The target is the bacterial sulfur carrier protein ThiS: MEIVVNGRPQAVPDESTLLDVLRSLSIDPSRVAIELNEEIVRKADWENTRLTSGARLEIVHFVGGGLR

The starting binder is a nanobody (VHH): QVQLQESGGGLVQAGGSLRLSCTTSGFTRRTKNLSWFRQAPGEEREFVGAIVWKIGLTDYADSVEGRFTISRDNAKNTFYLQMNSLKTEDTAVYYCARTTRLSDYYGRPEVYDVWGQGTQVTVSS

Computed backbone of the complex, before any changes:
Amino acid sequence: MEIVVNGRPQAVPDESTLLDVLRSLSIDPSRVAIELNEEIVRKADWENTRLTSGARLEIVHFVGGGLR
Amino acid sequence: QVQLQESGGGLVQAGGSLRLSCTTSGFTRRTKNLSWFRQAPGEEREFVGAIVWKIGLTDYADSVEGRFTISRDNAKNTFYLQMNSLKTEDTAVYYCARTTRLSDYYGRPEVYDVWGQGTQVTVSS
């Protein structure tokens, strides 16, 4: 299935969770906030949040003193 | 109609502490980031720190890290800036701001759509 990550199409396996996507992208989970379809998802919920085709993810890193 | 109101500014001696409050009158569920900025006379507005309201994730400017702490009270629609070990260079007008966008650019003033009017903090030596 295809999802959108930070505005770019991304192919992921069917039945992928938020946590699966973070692992595939090698993202450190301790330093990010994640929005799924405009709603922030708590870290405790990532393992149990299954994605559907066309899901929009925004992954924001909170490092470096806000100077990006 | 979201409004922000700062309070807690004042005069304090160097090495002292002060806690600023920012209270919102609007719906906080649409709020993604809340931040503190400060502006000294003749300077550009400087990022101090941010919090992701829903999850409590924080970040700080290097100049204040270890001395300043942001916290929140969801029940009161209020977030705080605890300032410890204050220095004369911390003298500024402090502003709180919010955005409905989750963004890597949370240190840039243009990301924020609602601003408080500011509270003066003066640190004397």

The site spans two strand segments of the target, around A33 and V60, the loop holding I40 and R42, and the glycine-rich tail from F62 to R68. In the starting design, binder K32 in CDR1 forms a salt bridge with target E35, CDR2 lies against target A33, I40, R42 and F62, and CDR3 reaches from the strands along the tail. Residues are numbered sequentially along each chain, without an antibody numbering scheme.

All structures and binding effects described here are inferred by computation, and none has been measured. Each mutant is made from the best design so far, called the incumbent, and compared with it.

## Mutant 1: position 33

The edit N to D at position 33 reduces predicted binding. Binder N33, in CDR1, only grazes target F62, and with aspartate the model cannot place the binder reliably. A negative charge may be costly beside a nonpolar ring that offers it no partner. The starting design remains the incumbent.

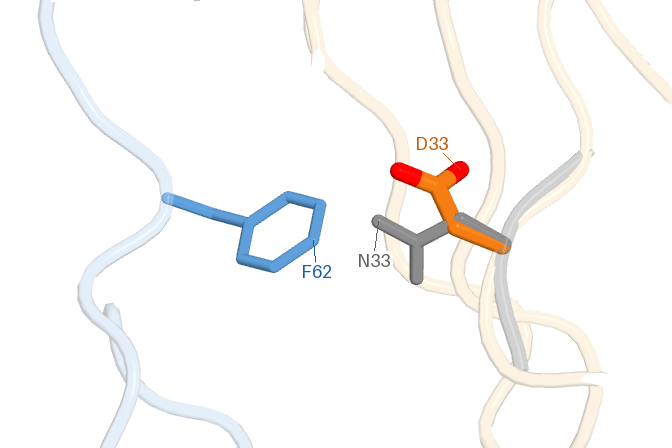
N to D at position 33 is overlaid on the incumbent's pose near target F62, with the old side chain gray, the new one orange and the target blue. The close-ups each come from a single predicted structure, whose polar contacts are dashed; the text counts only contacts that most of the models share.

## Mutant 2: positions 57 and 106

Combining L to F at position 57 with Y to L at position 106 gives a predicted loss. In the incumbent, L57 in CDR2 and Y106 in CDR3 both rest against target F62, and the tyrosine also meets target G66 and hydrogen-bonds to the V63 backbone. The mutant has no dependable pose. Leucine cannot supply that hydrogen bond, but the added bulk at position 57 could also be responsible.

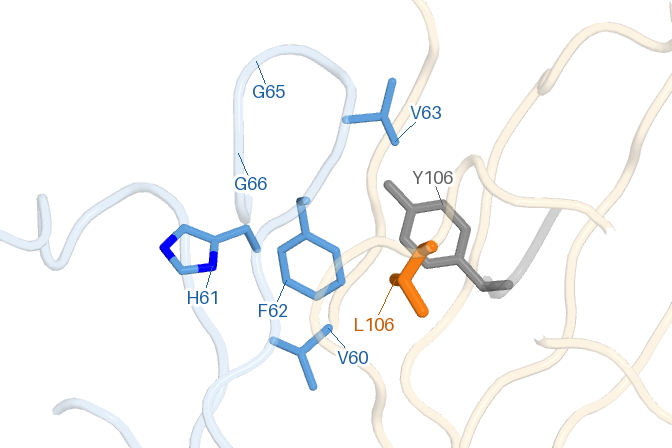
Y to L at position 106 is shown with target V60, H61, F62, V63, G65 and G66.

## Mutant 3: positions 32 and 107

With K to R at position 32 and G to P at position 107, the nanobody is less likely to bind, by the model. Besides pairing with target E35, binder K32 contacts target I40 and hydrogen-bonds to the E38 backbone. Binder G107, in CDR3, bonds backbone to backbone with target G66. Arginine keeps the charge but alters its geometry, while proline stiffens the loop and lacks an amide hydrogen. Either could explain why no clear complex emerges.

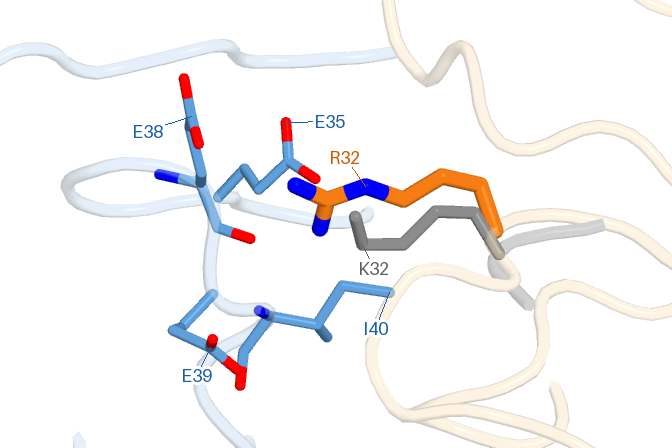
K to R at position 32 is laid onto the incumbent's pose beside target E35, E38, E39 and I40.

## Mutant 4: positions 33 and 106

The edits N to Q at position 33 and Y to K at position 106 lower predicted binding. Glutamine lengthens a polar side chain near target F62, and lysine replaces the ring that lay against F62 with a flexible, charged chain. The mutant's placement is uncertain, and the two effects cannot be separated.

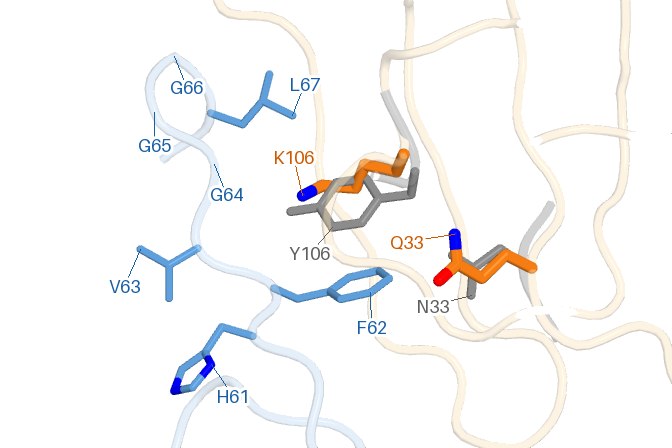
Y to K at position 106 and N to Q at position 33 appear with target H61 through L67.

## Mutant 5: position 108

After R to Q at position 108, predicted binding is essentially unchanged. Binder R108, in CDR3, hydrogen-bonds to the backbone of target R68, whereas glutamine only brushes target G66, L67 and R68. This bond at the tip of the tail therefore seems to contribute little. The edit is not carried forward.

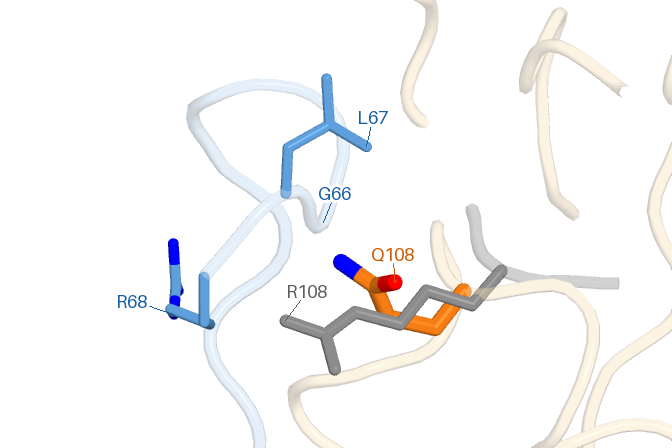
R to Q at position 108 is shown beside target G66, L67 and R68.

## Mutant 6: positions 102 and 106

Pairing L to M at position 102 with Y to F at position 106 brings a predicted loss. Binder L102, in CDR3, sits among target A33, E35, I40, V60 and F62, a surface that the more flexible methionine may fit less well. Phenylalanine keeps the ring at position 106 but lacks the hydroxyl that can bond to the target backbone. The model finds no reliable arrangement, and either edit could be the cause.

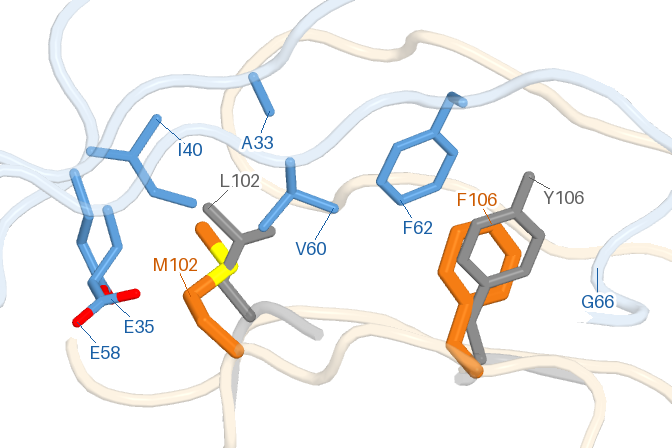
L to M at position 102 and Y to F at position 106 are overlaid on the incumbent's pose with target A33, E35, I40, E58, V60, F62 and G66.

## Mutant 7: positions 54 and 106

This mutant carries K to F at position 54 and Y to K at position 106, and its predicted binding is reduced. Binder K54, in CDR2, lies along target I40 and R42 and hydrogen-bonds to the I40 backbone, which a phenylalanine side chain cannot do. The tyrosine ring against target F62 is removed at the same time. Without a trustworthy pose, the share of each edit is unknown.

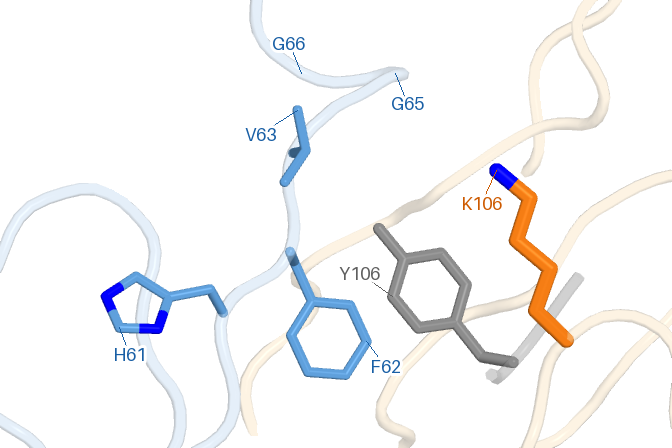
Y to K at position 106 is drawn with target H61, F62, V63, G65 and G66.

## Mutant 8: positions 32 and 106

Together, K to I at position 32 and Y to T at position 106 make binding less likely, by the model. Isoleucine cannot form the salt bridge to target E35, and threonine is probably too short to span target F62 and G66. No well-defined complex results, and the starting design is still the incumbent.

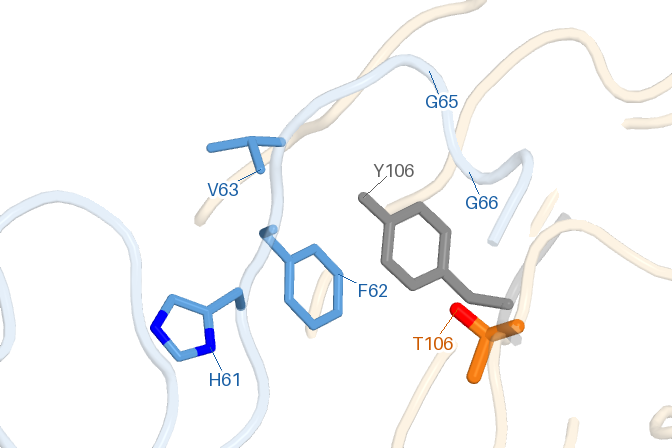
Y to T at position 106 is laid onto the incumbent's pose near target H61, F62, V63, G65 and G66.

## Mutant 9: position 33

The edit N to I at position 33 gives a large predicted gain. Where asparagine hardly reached target F62, isoleucine packs against the ring. New hydrogen bonds also appear along the tail, between the backbones of binder Y106 and target G66 and from binder R108 to the backbone of target L67. Taken with the loss for aspartate, this suggests that F62 favors a nonpolar neighbor here. The mutant becomes the incumbent.

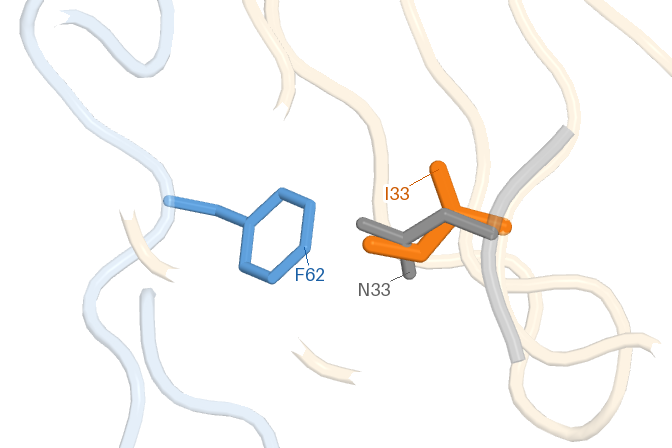
N to I at position 33 is shown beside target F62.

## Mutant 10: positions 105 and 108

Introducing Y to L at position 105 and R to Q at position 108 leaves predicted binding about level. In CDR3, leucine rests on target R68 as tyrosine did, while glutamine gives up the hydrogen bond to the target L67 backbone. A close approach between the like charges of binder R72 and target R42 also disappears. These changes may be minor or may cancel, and neither edit is kept.

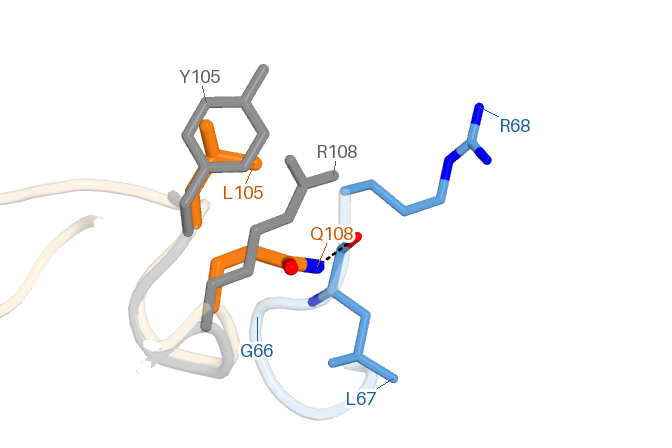
Y to L at position 105 and R to Q at position 108 appear with target G66, L67 and R68.

## Mutant 11: positions 57 and 106

With L to F at position 57 and Y to M at position 106, predicted binding is sharply reduced. In the incumbent, L57 now contacts target R31, V32, A33 and F62. Binder Y106 covers target F62, G65 and G66 and hydrogen-bonds to the V63 and G66 backbones. Both edits could disturb the packing around F62, although the mutant's pose is too uncertain to show how.

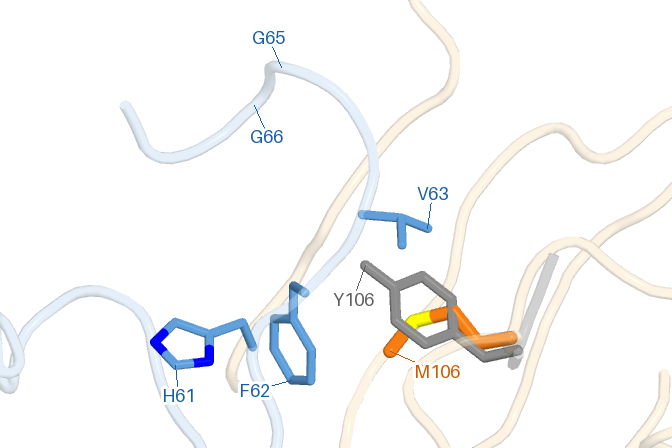
Y to M at position 106 is shown with target H61, F62, V63, G65 and G66.

## Mutant 12: position 105

Changing Y to D at position 105 makes no appreciable difference to predicted binding. The tyrosine's contact with target R68 is lost, and aspartate merely skims target G66 without forming a salt bridge to R68. The ring at this position thus appears dispensable. The incumbent stands.

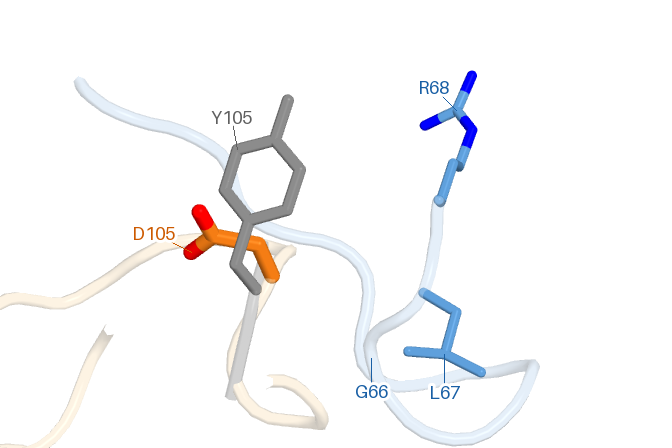
Y to D at position 105 is drawn beside target G66, L67 and R68.

## Mutant 13: positions 104 and 105

The edits D to S at position 104 and Y to V at position 105 improve predicted binding. Binder D104, in CDR3, lay against target V60 and R68, whereas serine makes only glancing contact with V60 and the tail. Valine retains the contact with target R68. Binder R72 no longer sits near target R42, but that also happens in mutant 10 without a gain, so the contacts do not readily explain the result. Both edits pass into the incumbent.

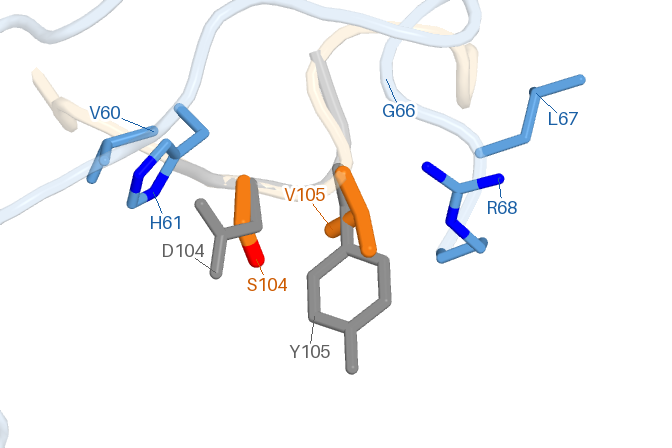
D to S at position 104 and Y to V at position 105 appear with target V60, H61, G66, L67 and R68.

## Mutant 14: positions 102 and 108

Combining L to K at position 102 with R to Y at position 108 produces a large predicted loss. Lysine brings a charge to the mostly nonpolar patch of target A33, I40, V60 and F62, and tyrosine replaces an arginine bonded to the target L67 backbone. The binder can no longer be placed with confidence. Since position 108 tolerates glutamine, the lysine is the likelier cause, though neither edit is tested alone.

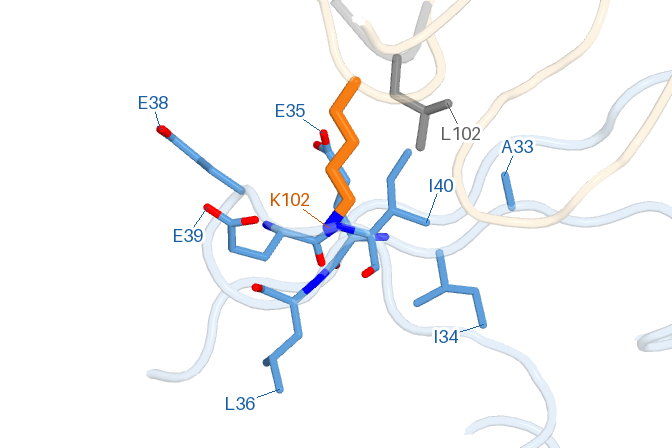
L to K at position 102 is overlaid on the incumbent's pose with target A33, I34, E35, L36, E38, E39 and I40.

## Mutant 15: positions 54 and 105

With K to Q at position 54 and V to R at position 105, the nanobody is more likely to bind, by the model. Glutamine stays against target I40 and gives up the hydrogen bond to its backbone, but it removes a positive charge from beside target R42. Arginine trades valine's packing on target R68 for contact with L67 and a hydrogen bond to the R68 backbone.

Nearby contacts shift as well. Binder D59 gains a hydrogen bond to the target G64 backbone, and binder S104 packs and pairs backbones with target L67. Binder L102 leaves target I40, and binder Y106 and G107 lose their backbone pairing with target G66. Relief of repulsion and a better fit to the tail are both plausible reasons for the gain, and both edits are carried forward.

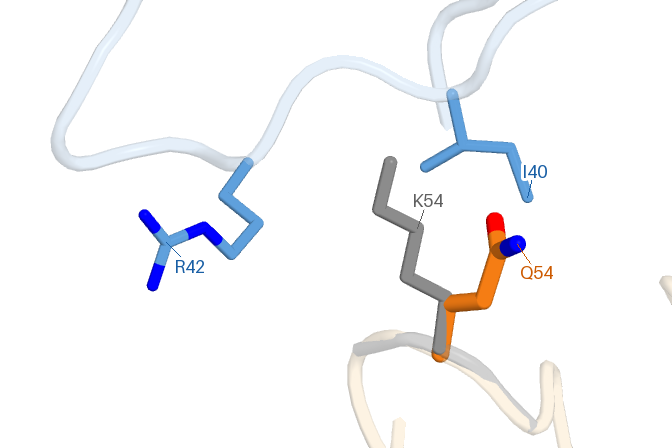
K to Q at position 54 is shown beside target I40 and R42.

## Mutant 16: position 55

The edit I to L at position 55 reduces predicted binding. In CDR2, leucine keeps isoleucine's contacts with target A33 and R42 and adds I40. However, binder L57 loses target A33, and binder R108 no longer packs against target R68. The different branching may unsettle neighboring residues by more than the added contact repays. Isoleucine is retained.

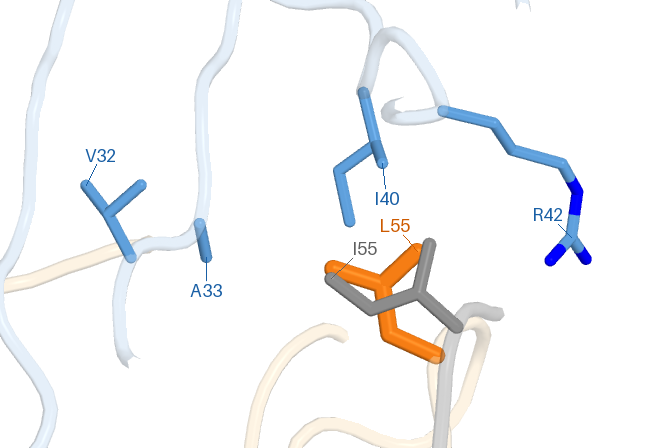
I to L at position 55 is drawn with target V32, A33, I40 and R42.

## Mutant 17: position 106

On its own, Y to T at position 106 causes a large predicted loss. The tyrosine lay across target F62, G65 and G66 and hydrogen-bonded to the V63 and G66 backbones, and with threonine no convincing pose remains. A hydroxyl on a short side chain apparently cannot stand in for the ring and its reach. Losing Y106 may likewise contribute to the losses in the earlier paired mutants that replace it.

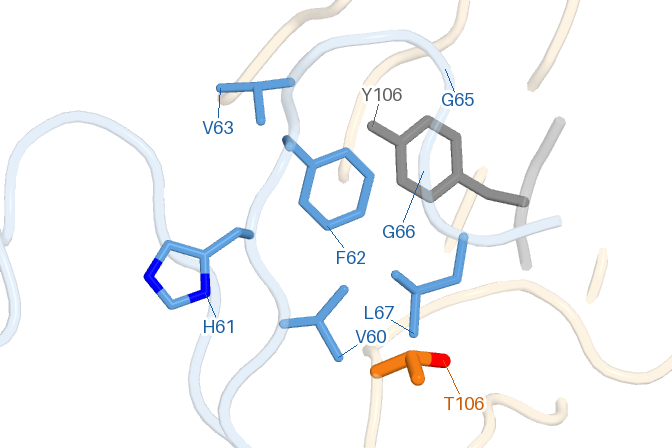
Y to T at position 106 is laid onto the incumbent's pose with target V60, H61, F62, V63, G65, G66 and L67.

## Mutant 18: positions 54 and 103

After Q to Y at position 54 and S to N at position 103, predicted binding falls steeply. Tyrosine contacts target I40 as glutamine did, and in CDR3 asparagine, like serine, scarcely meets target V60. Binder L57 loses its contact with target A33, but so small a change does not account for the size of the loss. Neither edit is kept.

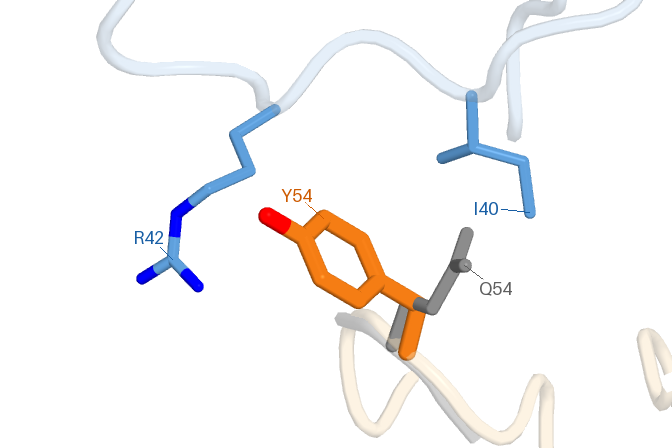
Q to Y at position 54 is shown beside target I40 and R42.

## The final design and the target's preferences

The best design overall is mutant 15: QVQLQESGGGLVQAGGSLRLSCTTSGFTRRTKILSWFRQAPGEEREFVGAIVWQIGLTDYADSVEGRFTISRDNAKNTFYLQMNSLKTEDTAVYYCARTTRLSSRYGRPEVYDVWGQGTQVTVSS

It differs from the start by N to I at position 33, K to Q at position 54, D to S at position 104 and Y to R at position 105. Its predicted binding is greatly improved, and its interface is modelled with confidence.

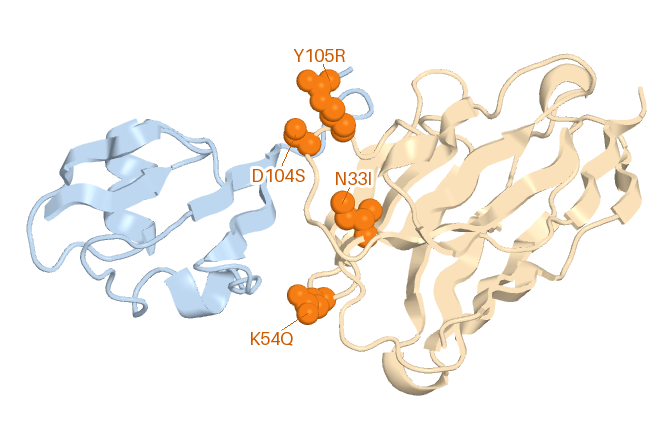
The whole final complex is shown with the target pale blue, the binder pale orange and the side chains that differ from the start as orange spheres.

The predictions favor a binder that surrounds target F62 and the adjoining strands with nonpolar side chains, here I33, V52, I55, L57 and L102, together with the ring of Y106. The clearest evidence is for isoleucine at position 33 and tyrosine at position 106, which also bonds to the backbone of the target's tail. Position 55 prefers isoleucine to leucine. Binder K32 supplies the salt bridge to target E35, although it, L57 and L102 are varied only alongside other edits.

Neutral polar residues, glutamine at position 54 and serine at position 104, accompany predicted gains, again only in pairs. Binder positions 105 and 108, at the end of the target's tail, are more permissive. The predictions argue against replacing Y106, against putting a charge on the nonpolar patch at position 33 or probably 102, and against enlarging positions 54 and 103 together.